# Fitting a minibinder to a cyanobacterial TMhelix containing protein

The target is a TMhelix containing protein from Cyanophyceae, and the sequence used here may be a single domain of it. The binding site is mostly helical, with hydrophobic side chains interspersed among threonines, glycines and a few charged residues.

Target sequence: MKNVKLPPVFQQVFFTVVCFTLLSGGTSLWLASQNKLSPEQTRIFETCNTTWNMGIGAIFGLLGSKATDLFESTEDDED

Starting binder sequence: SPKKKKMLRSQLAILAAFTKNMVEQVTEIAPGPEVEEAAEVVEAAEEAEEADEEELEELIYKLIYALFKLQFIMYYKLINN

Predicted starting complex, target first:
Amino acid sequence: MKNVKLPPVFQQVFFTVVCFTLLSGGTSLWLASQNKLSPEQTRIFETCNTTWNMGIGAIFGLLGSKATDLFESTEDDED
Amino acid sequence: SPKKKKMLRSQLAILAAFTKNMVEQVTEIAPGPEVEEAAEVVEAAEEAEEADEEELEELIYKLIYALFKLQFIMYYKLINN
């Protein structure tokens, strides 16, 4: 416990976003495959679609932020 | 460490934006005090410009916890419909 090993915050954030994105997308697909949706199910379907779209963007944002950090660590060029 | 702080701020900003969207969506489905608490965590995360590394990590974990609560609220609504 005395090791100064930072918790993998990136891993936890990334895992959380990926899991919620997959859950939202899966729920959306499951609802879309049904013949009839109640009005409440339709609202949840729209929420899952929006969450899916936002999750995809967040995943790419997280990956982009990580890639930027790696480039700055490896190469320190200023212009 | 300034590099770790910069990385944490980036991750916090992305997570806060994701959580904010979830708060807005769940508010339309099932408004309540739990959703309002999540909105307060998002606002705190958006205002944490001068936070140190420990405060940034704490906010990130609070946002993750808020997301789990919002997801449970959404599925609870789905099951009851």
């Amino acid at each position: 416990m005395k090791n100064v090993k930072l918790p993998p915050v990136f891993q936890q954030v990334f895992f959380t976003v990926v899991c919620f994105t997959l859950l939202s997308g899966g729920t959306s697909l499951w609802l879309a495959s049904q013949n009839k949706l109640s009005p409440e199910q339709t609202r949840i379907f729209e929420t899952c679609n929006t969450t899916w779209n936002m999750g995809i963007g967040a995943i790419f944002g997280l990956l982009g932020s990580k890639a930027t950090d790696l480039f700055e660590s490896t190469e320190d060029d200023e212009d | 460490s300034p590099k770790k702080k910069k990385m944490l701020r980036s991750q916090l900003a992305i997570l806060a934006a994701f959580t904010k969207n979830m708060v807005e969506q769940v508010t339309e489905i099932a408004p309540g005090p739990e959703v309002e608490e999540a909105a307060e965590v998002v606002e705190a995360a958006e205002e944490a410009e001068e936070a140190d590394e420990e405060e940034l990590e704490e906010l990130i974990y609070k946002l993750i916890y808020a997301l789990f609560k919002l997801q449970f609220i959404m599925y609870y609504k789905l099951i009851n419909n």

The 81-residue binder meets this site with its first and third helices. Every structure and outcome here is computed, and nothing comes from a binding measurement. Each variant is made from the running best and compared with it, and only mutations from a predicted gain are carried forward. Residues belong to the binder unless marked as the target's.

## Polar and aromatic contacts along both helices

The first variant changes A to L at position 17, Y to F at position 61 and F to Y at position 68, and the prediction hardly moves. L17 rests against target M54, which alanine only grazes. F61 stays on target Q12 but lacks the hydroxyl to hydrogen-bond with it, while either ring at position 68 meets target F20.

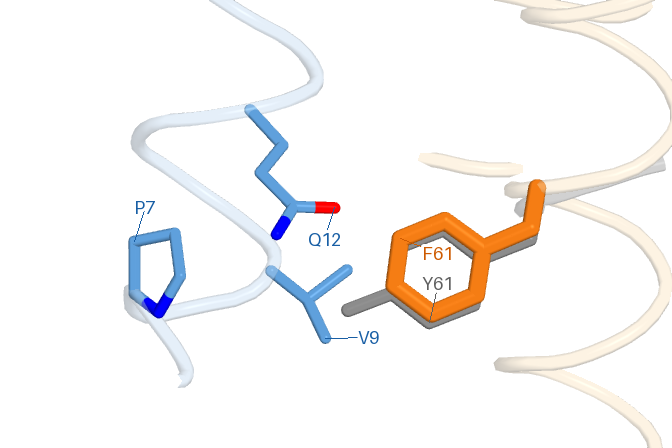
Y to F at position 61 beside target P7, V9 and Q12, with the old side chain gray, the new one orange and target residues blue. The close-ups each come from a single predicted structure, whose polar contacts are dashed; the text counts only contacts that most of the models share.

Changing Q to R at position 11, F to I at position 68 and N to H at position 81 gives a predicted loss. R11 still touches target F10 and L62, but places a charge against their hydrophobic side chains, which may be costly. I68 stays on target F20, H81 shifts from target E40 to Q41, and K77 leaves target I44.

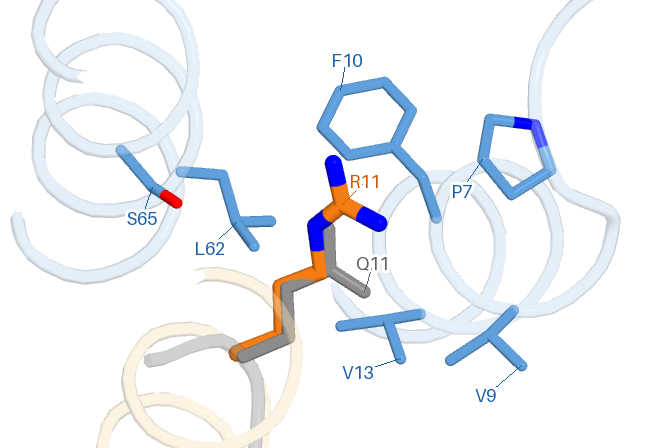
Q to R at position 11, with target V9, F10, V13 and L62.

With Q to R at position 25 and I to E at position 64, the prediction is about level. R25 keeps target T47 but loses target T50. E64 retains target T16 and hydrogen-bonds to target Q12 and the backbone of target V13, which may offset the cost of a charge in the interface.

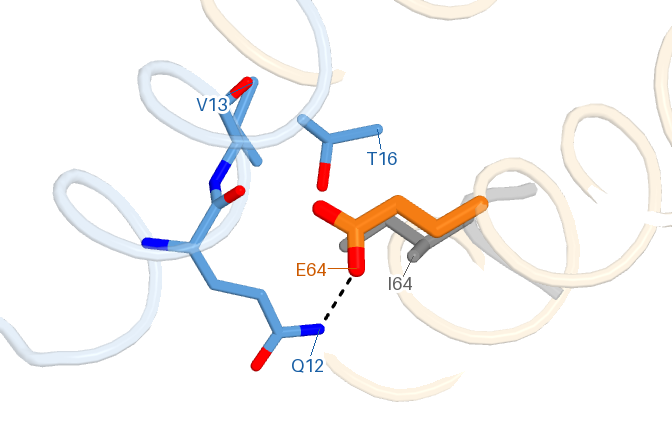
I to E at position 64, with target Q12, V13 and T16.

Mutating K to L at position 3, A to L at position 17 and L to Q at position 78 brings a large predicted loss. The binder can no longer be placed reliably, so there are no new contacts to read. Since L17 is tolerated in the first variant and K3 only brushes target S73, suspicion falls on removing the hydrophobic L78 from target I44.

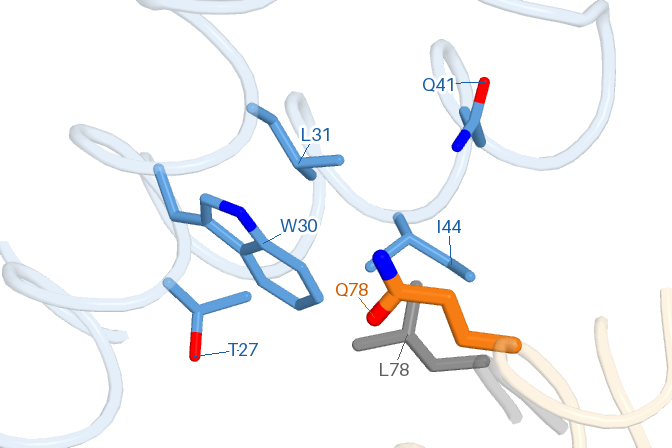
L to Q at position 78, with target W30, L31, Q41 and I44.

Pairing A to P at position 17 with Q to L at position 71 yields a predicted gain, and this variant becomes the running best. P17, like alanine, only skims target M54. L71 replaces a polar amide against target F20, plausibly a better match for that ring, though neither mutation is tested alone. Elsewhere, Y61, I64 and F68 pick up target V9, V13 and T16, respectively.

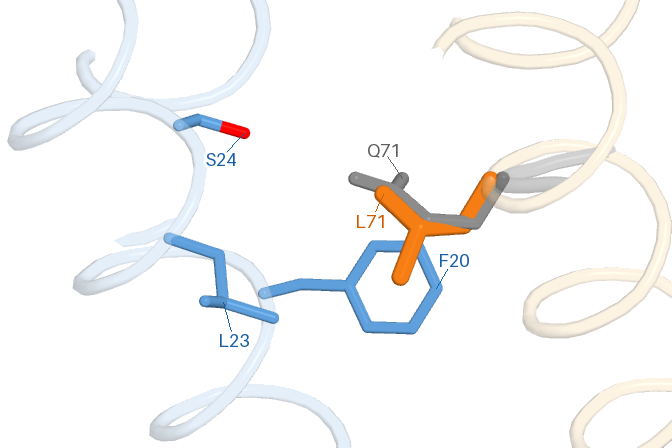
Q to L at position 71, with target F20, L23 and S24.

## The ends of the interface and their neighbours

The combination of M to R at position 7 and Y to T at position 75 is a predicted loss. R7 makes only glancing contact with target D69, despite their opposite charges, whereas methionine lies against it. T75 appears too short to keep tyrosine's hydrogen bond and packing with target T27. M74 also slips off target I44 and C48.

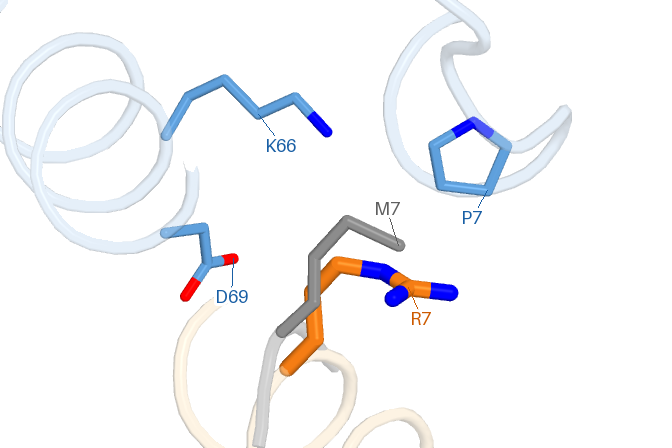
M to R at position 7, with target P7, K66 and D69.

Changing K to Y at position 6, L to M at position 15 and I to S at position 64 produces a predicted loss. The salt bridge from K6 to target E72 disappears, while M15 keeps target V13. Serine scarcely reaches the patch of target Q12, V13 and T16 that isoleucine covers. Because glutamate is tolerated there, reach may matter more than hydrophobicity.

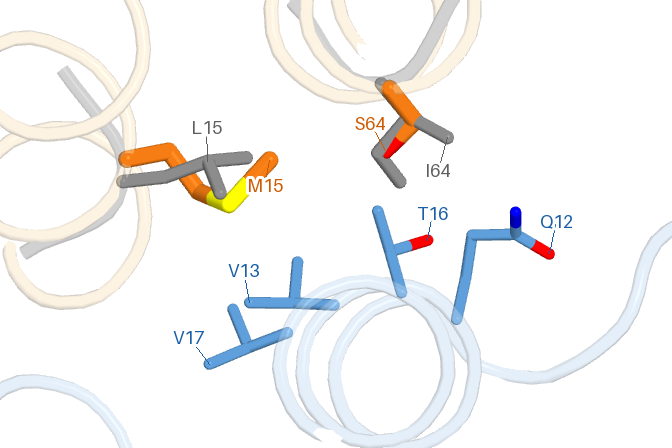
I to S at position 64 and L to M at position 15, with target Q12, V13, T16 and V17.

For I to T at position 14, E to K at position 28 and L to K at position 78, the result is a predicted loss. T14 keeps target A58 and L62 but loses target G61. Reversing the charge at position 28 breaks a salt bridge with target R43. K78 gives up target L31 and sets a charge near target I44, and I29 and M74 shed contacts too. Any of these could contribute.

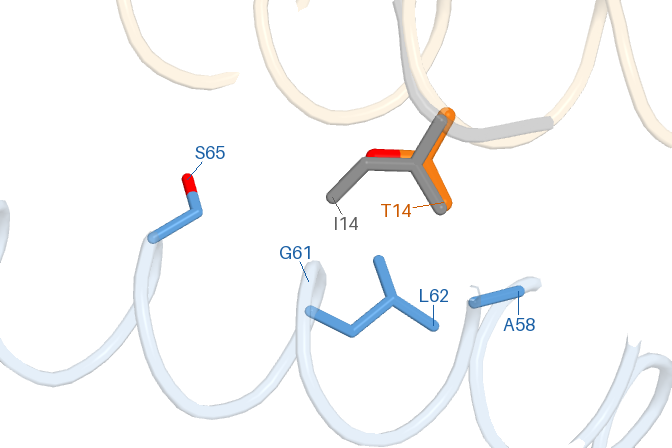
I to T at position 14, with target A58, G61 and L62.

## The face of the first helix

Together, Q to L at position 11, Q to A at position 25 and F to P at position 72 give a predicted gain and a new running best. Where glutamine meets only target F10, L11 nestles among target V9, F10 and V13, a hydrophobic cluster that should suit it. A25 still touches target T47 but loses the hydrogen bond, and neither residue at position 72 steadily engages the target. F18 moves from target F20 to target V17 and A58, while M22 takes up target F20.

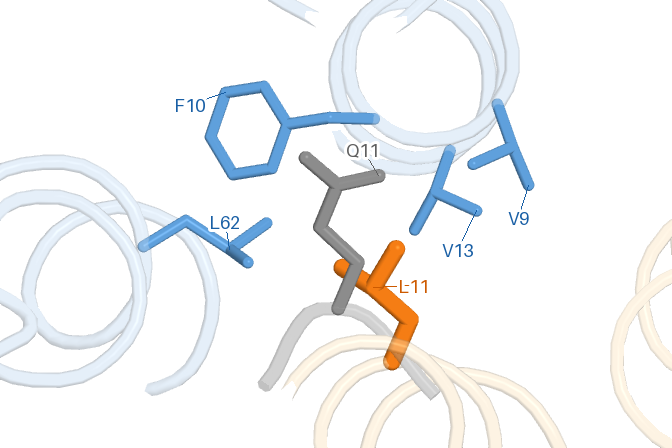
Q to L at position 11, with target V9, F10, V13 and L62.

The next variant has M to F at position 22 and two reversions, A to Q at position 25 and P to F at position 72, with no clear predicted change. F22 keeps target F20 and adds target T47, Q25 regains its hydrogen bond, and F72 makes no lasting contact. This points to L11 as the source of the preceding gain, although F22 could mask a cost of reverting. The running best keeps M22, A25 and P72.

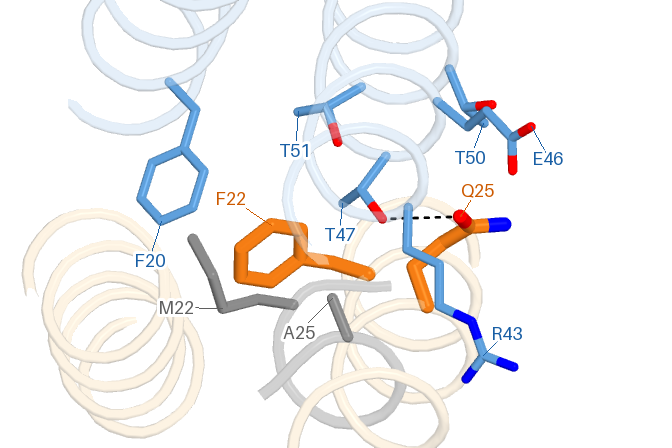
A to Q at position 25 and M to F at position 22, with target F20, R43, T47 and T50.

Mutating F to Q at position 18, E to D at position 57 and N to D at position 81 leads to a predicted loss. The F18 ring covers target V17, T51, M54, G55 and A58, where the small glycine and alanine probably leave room for it. Glutamine merely grazes that surface. The shorter D57 largely withdraws from target V9, and D81 brings a negative charge close to target E40, which should repel it.

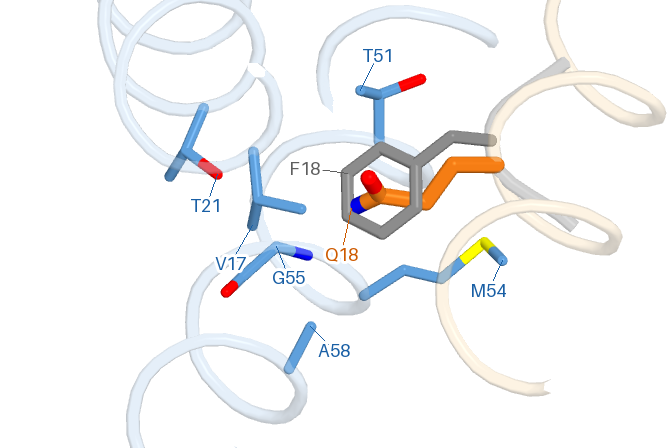
F to Q at position 18, with target V17, T51, M54, G55 and A58.

## Positions beside the contact surface

K to E at position 3 and A to I at position 16 leave the prediction essentially unchanged. Neither position holds a stable target contact before or after. L15 regains target V13 and F18 regains target F20, without evident benefit.

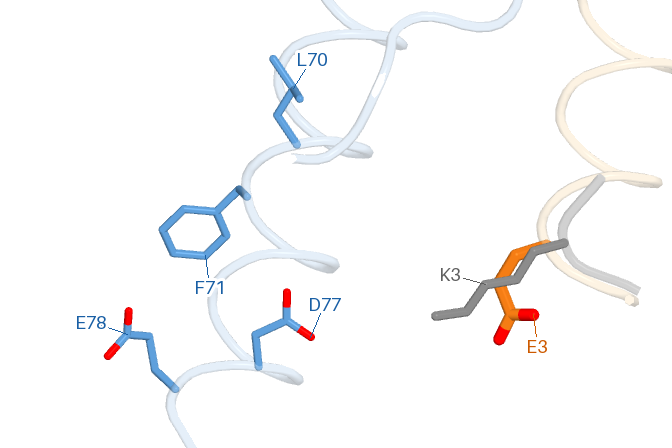
K to E at position 3, with target L70, F71, D77 and E78.

From T to V at position 19 and K to Q at position 20 comes a predicted loss. Neither position engages the target in either form, and the only new contact is L15 with target V13, so the contacts do not explain this result.

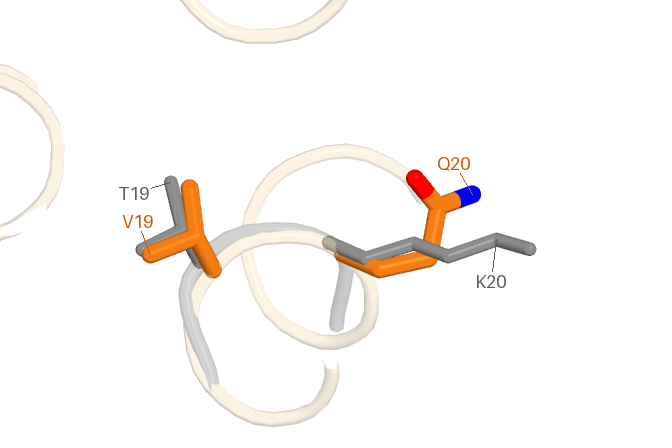
T to V at position 19 and K to Q at position 20, with no target residue near enough to draw.

## The patches around target F10 and I44

A variant with L to I at position 8, S to D at position 10 and L to F at position 11 shows a predicted loss. I8 loses leucine's hold on target V9, perhaps because it branches closer to the backbone, and position 10 stays off the target. F11 keeps target V9, F10 and V13 and adds target L62, so a wider reach at one position does not ensure a better design.

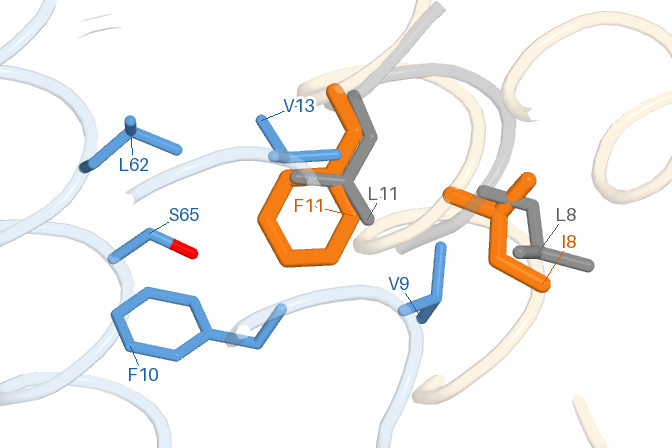
L to F at position 11 and L to I at position 8, with target V9, F10, V13 and L62.

Changing N to Y at position 21, E to V at position 57 and L to I at position 78 results in a predicted loss. N21 hydrogen-bonds to target T51 and the backbone of target T47. The bulkier tyrosine loses those bonds and target M54, keeping only target T50. V57 stays on target V9. I78 loses target L31, although its backbone gains a hydrogen bond to target Q41.

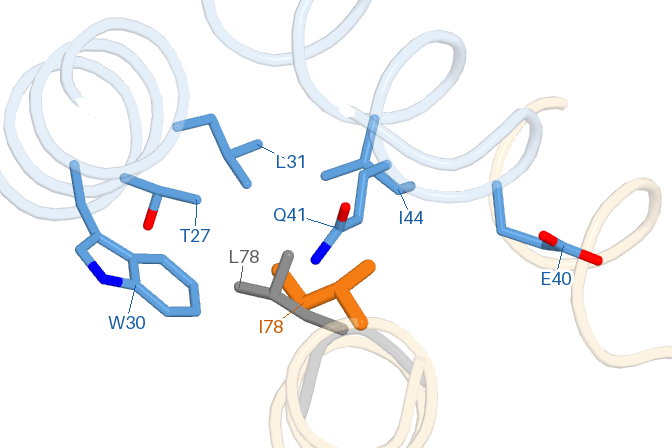
L to I at position 78, with target W30, L31, Q41 and I44.

Combining M to F at position 7, A to I at position 16 and V to L at position 26 gives a predicted gain, and all three are kept. Position 7 moves from target P7 to target F10, pairing two aromatic side chains, and L15 regains target V13. Positions 16 and 26 remain without steady target contact. F7 is a plausible cause, but an effect of the others on the binder's own fold is also possible.

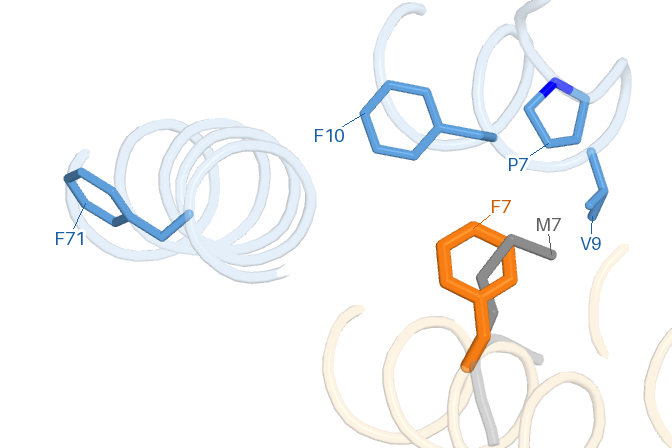
M to F at position 7, with target P7, V9, F10 and F71.

## The whole interface

That variant is the overall best, a large predicted gain over the start with a confidently modelled interface. It carries F7, L11, I16, P17, A25, L26, L71 and P72.

Final binder sequence: SPKKKKFLRSLLAILIPFTKNMVEALTEIAPGPEVEEAAEVVEAAEEAEEADEEELEELIYKLIYALFKLLPIMYYKLINN

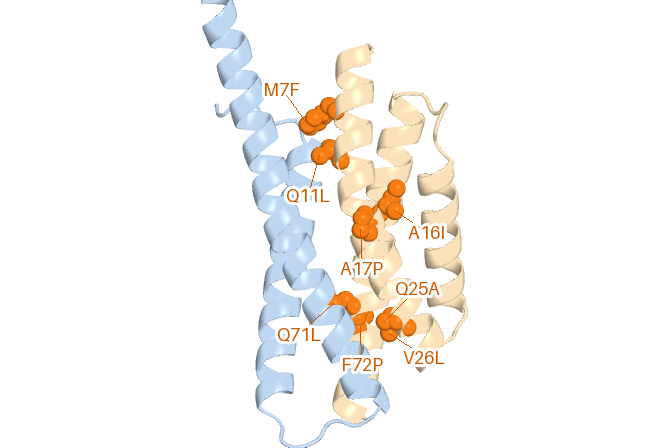
The final complex, with the target pale blue, the binder pale orange and side chains that differ from the start as orange spheres.

Because the mutations come in groups, preferences at single positions are inferences. The predictions favor hydrophobic side chains along both helices: F7, L8 and L11 on the patch of target V9, F10 and V13; an aromatic F18 over target G55 and A58; L71 against target F20 and L23; and L78 among target W30, L31 and I44. Position 64 appears to need enough length to reach target T16.

They also favor a few well-placed polar groups: the N21 amide at target T47 and T51, an acidic E28 opposite target R43, and Y75 reaching target T27. Positions 17, 25 and 61 look more permissive, and the prolines, which usually strain helices, have no demonstrated benefit of their own. The predictions argue against charged or polar side chains at positions 11, 18 and 78, short ones at 64 and 75, a bulky ring at 21, and like charges facing target E40 or R43.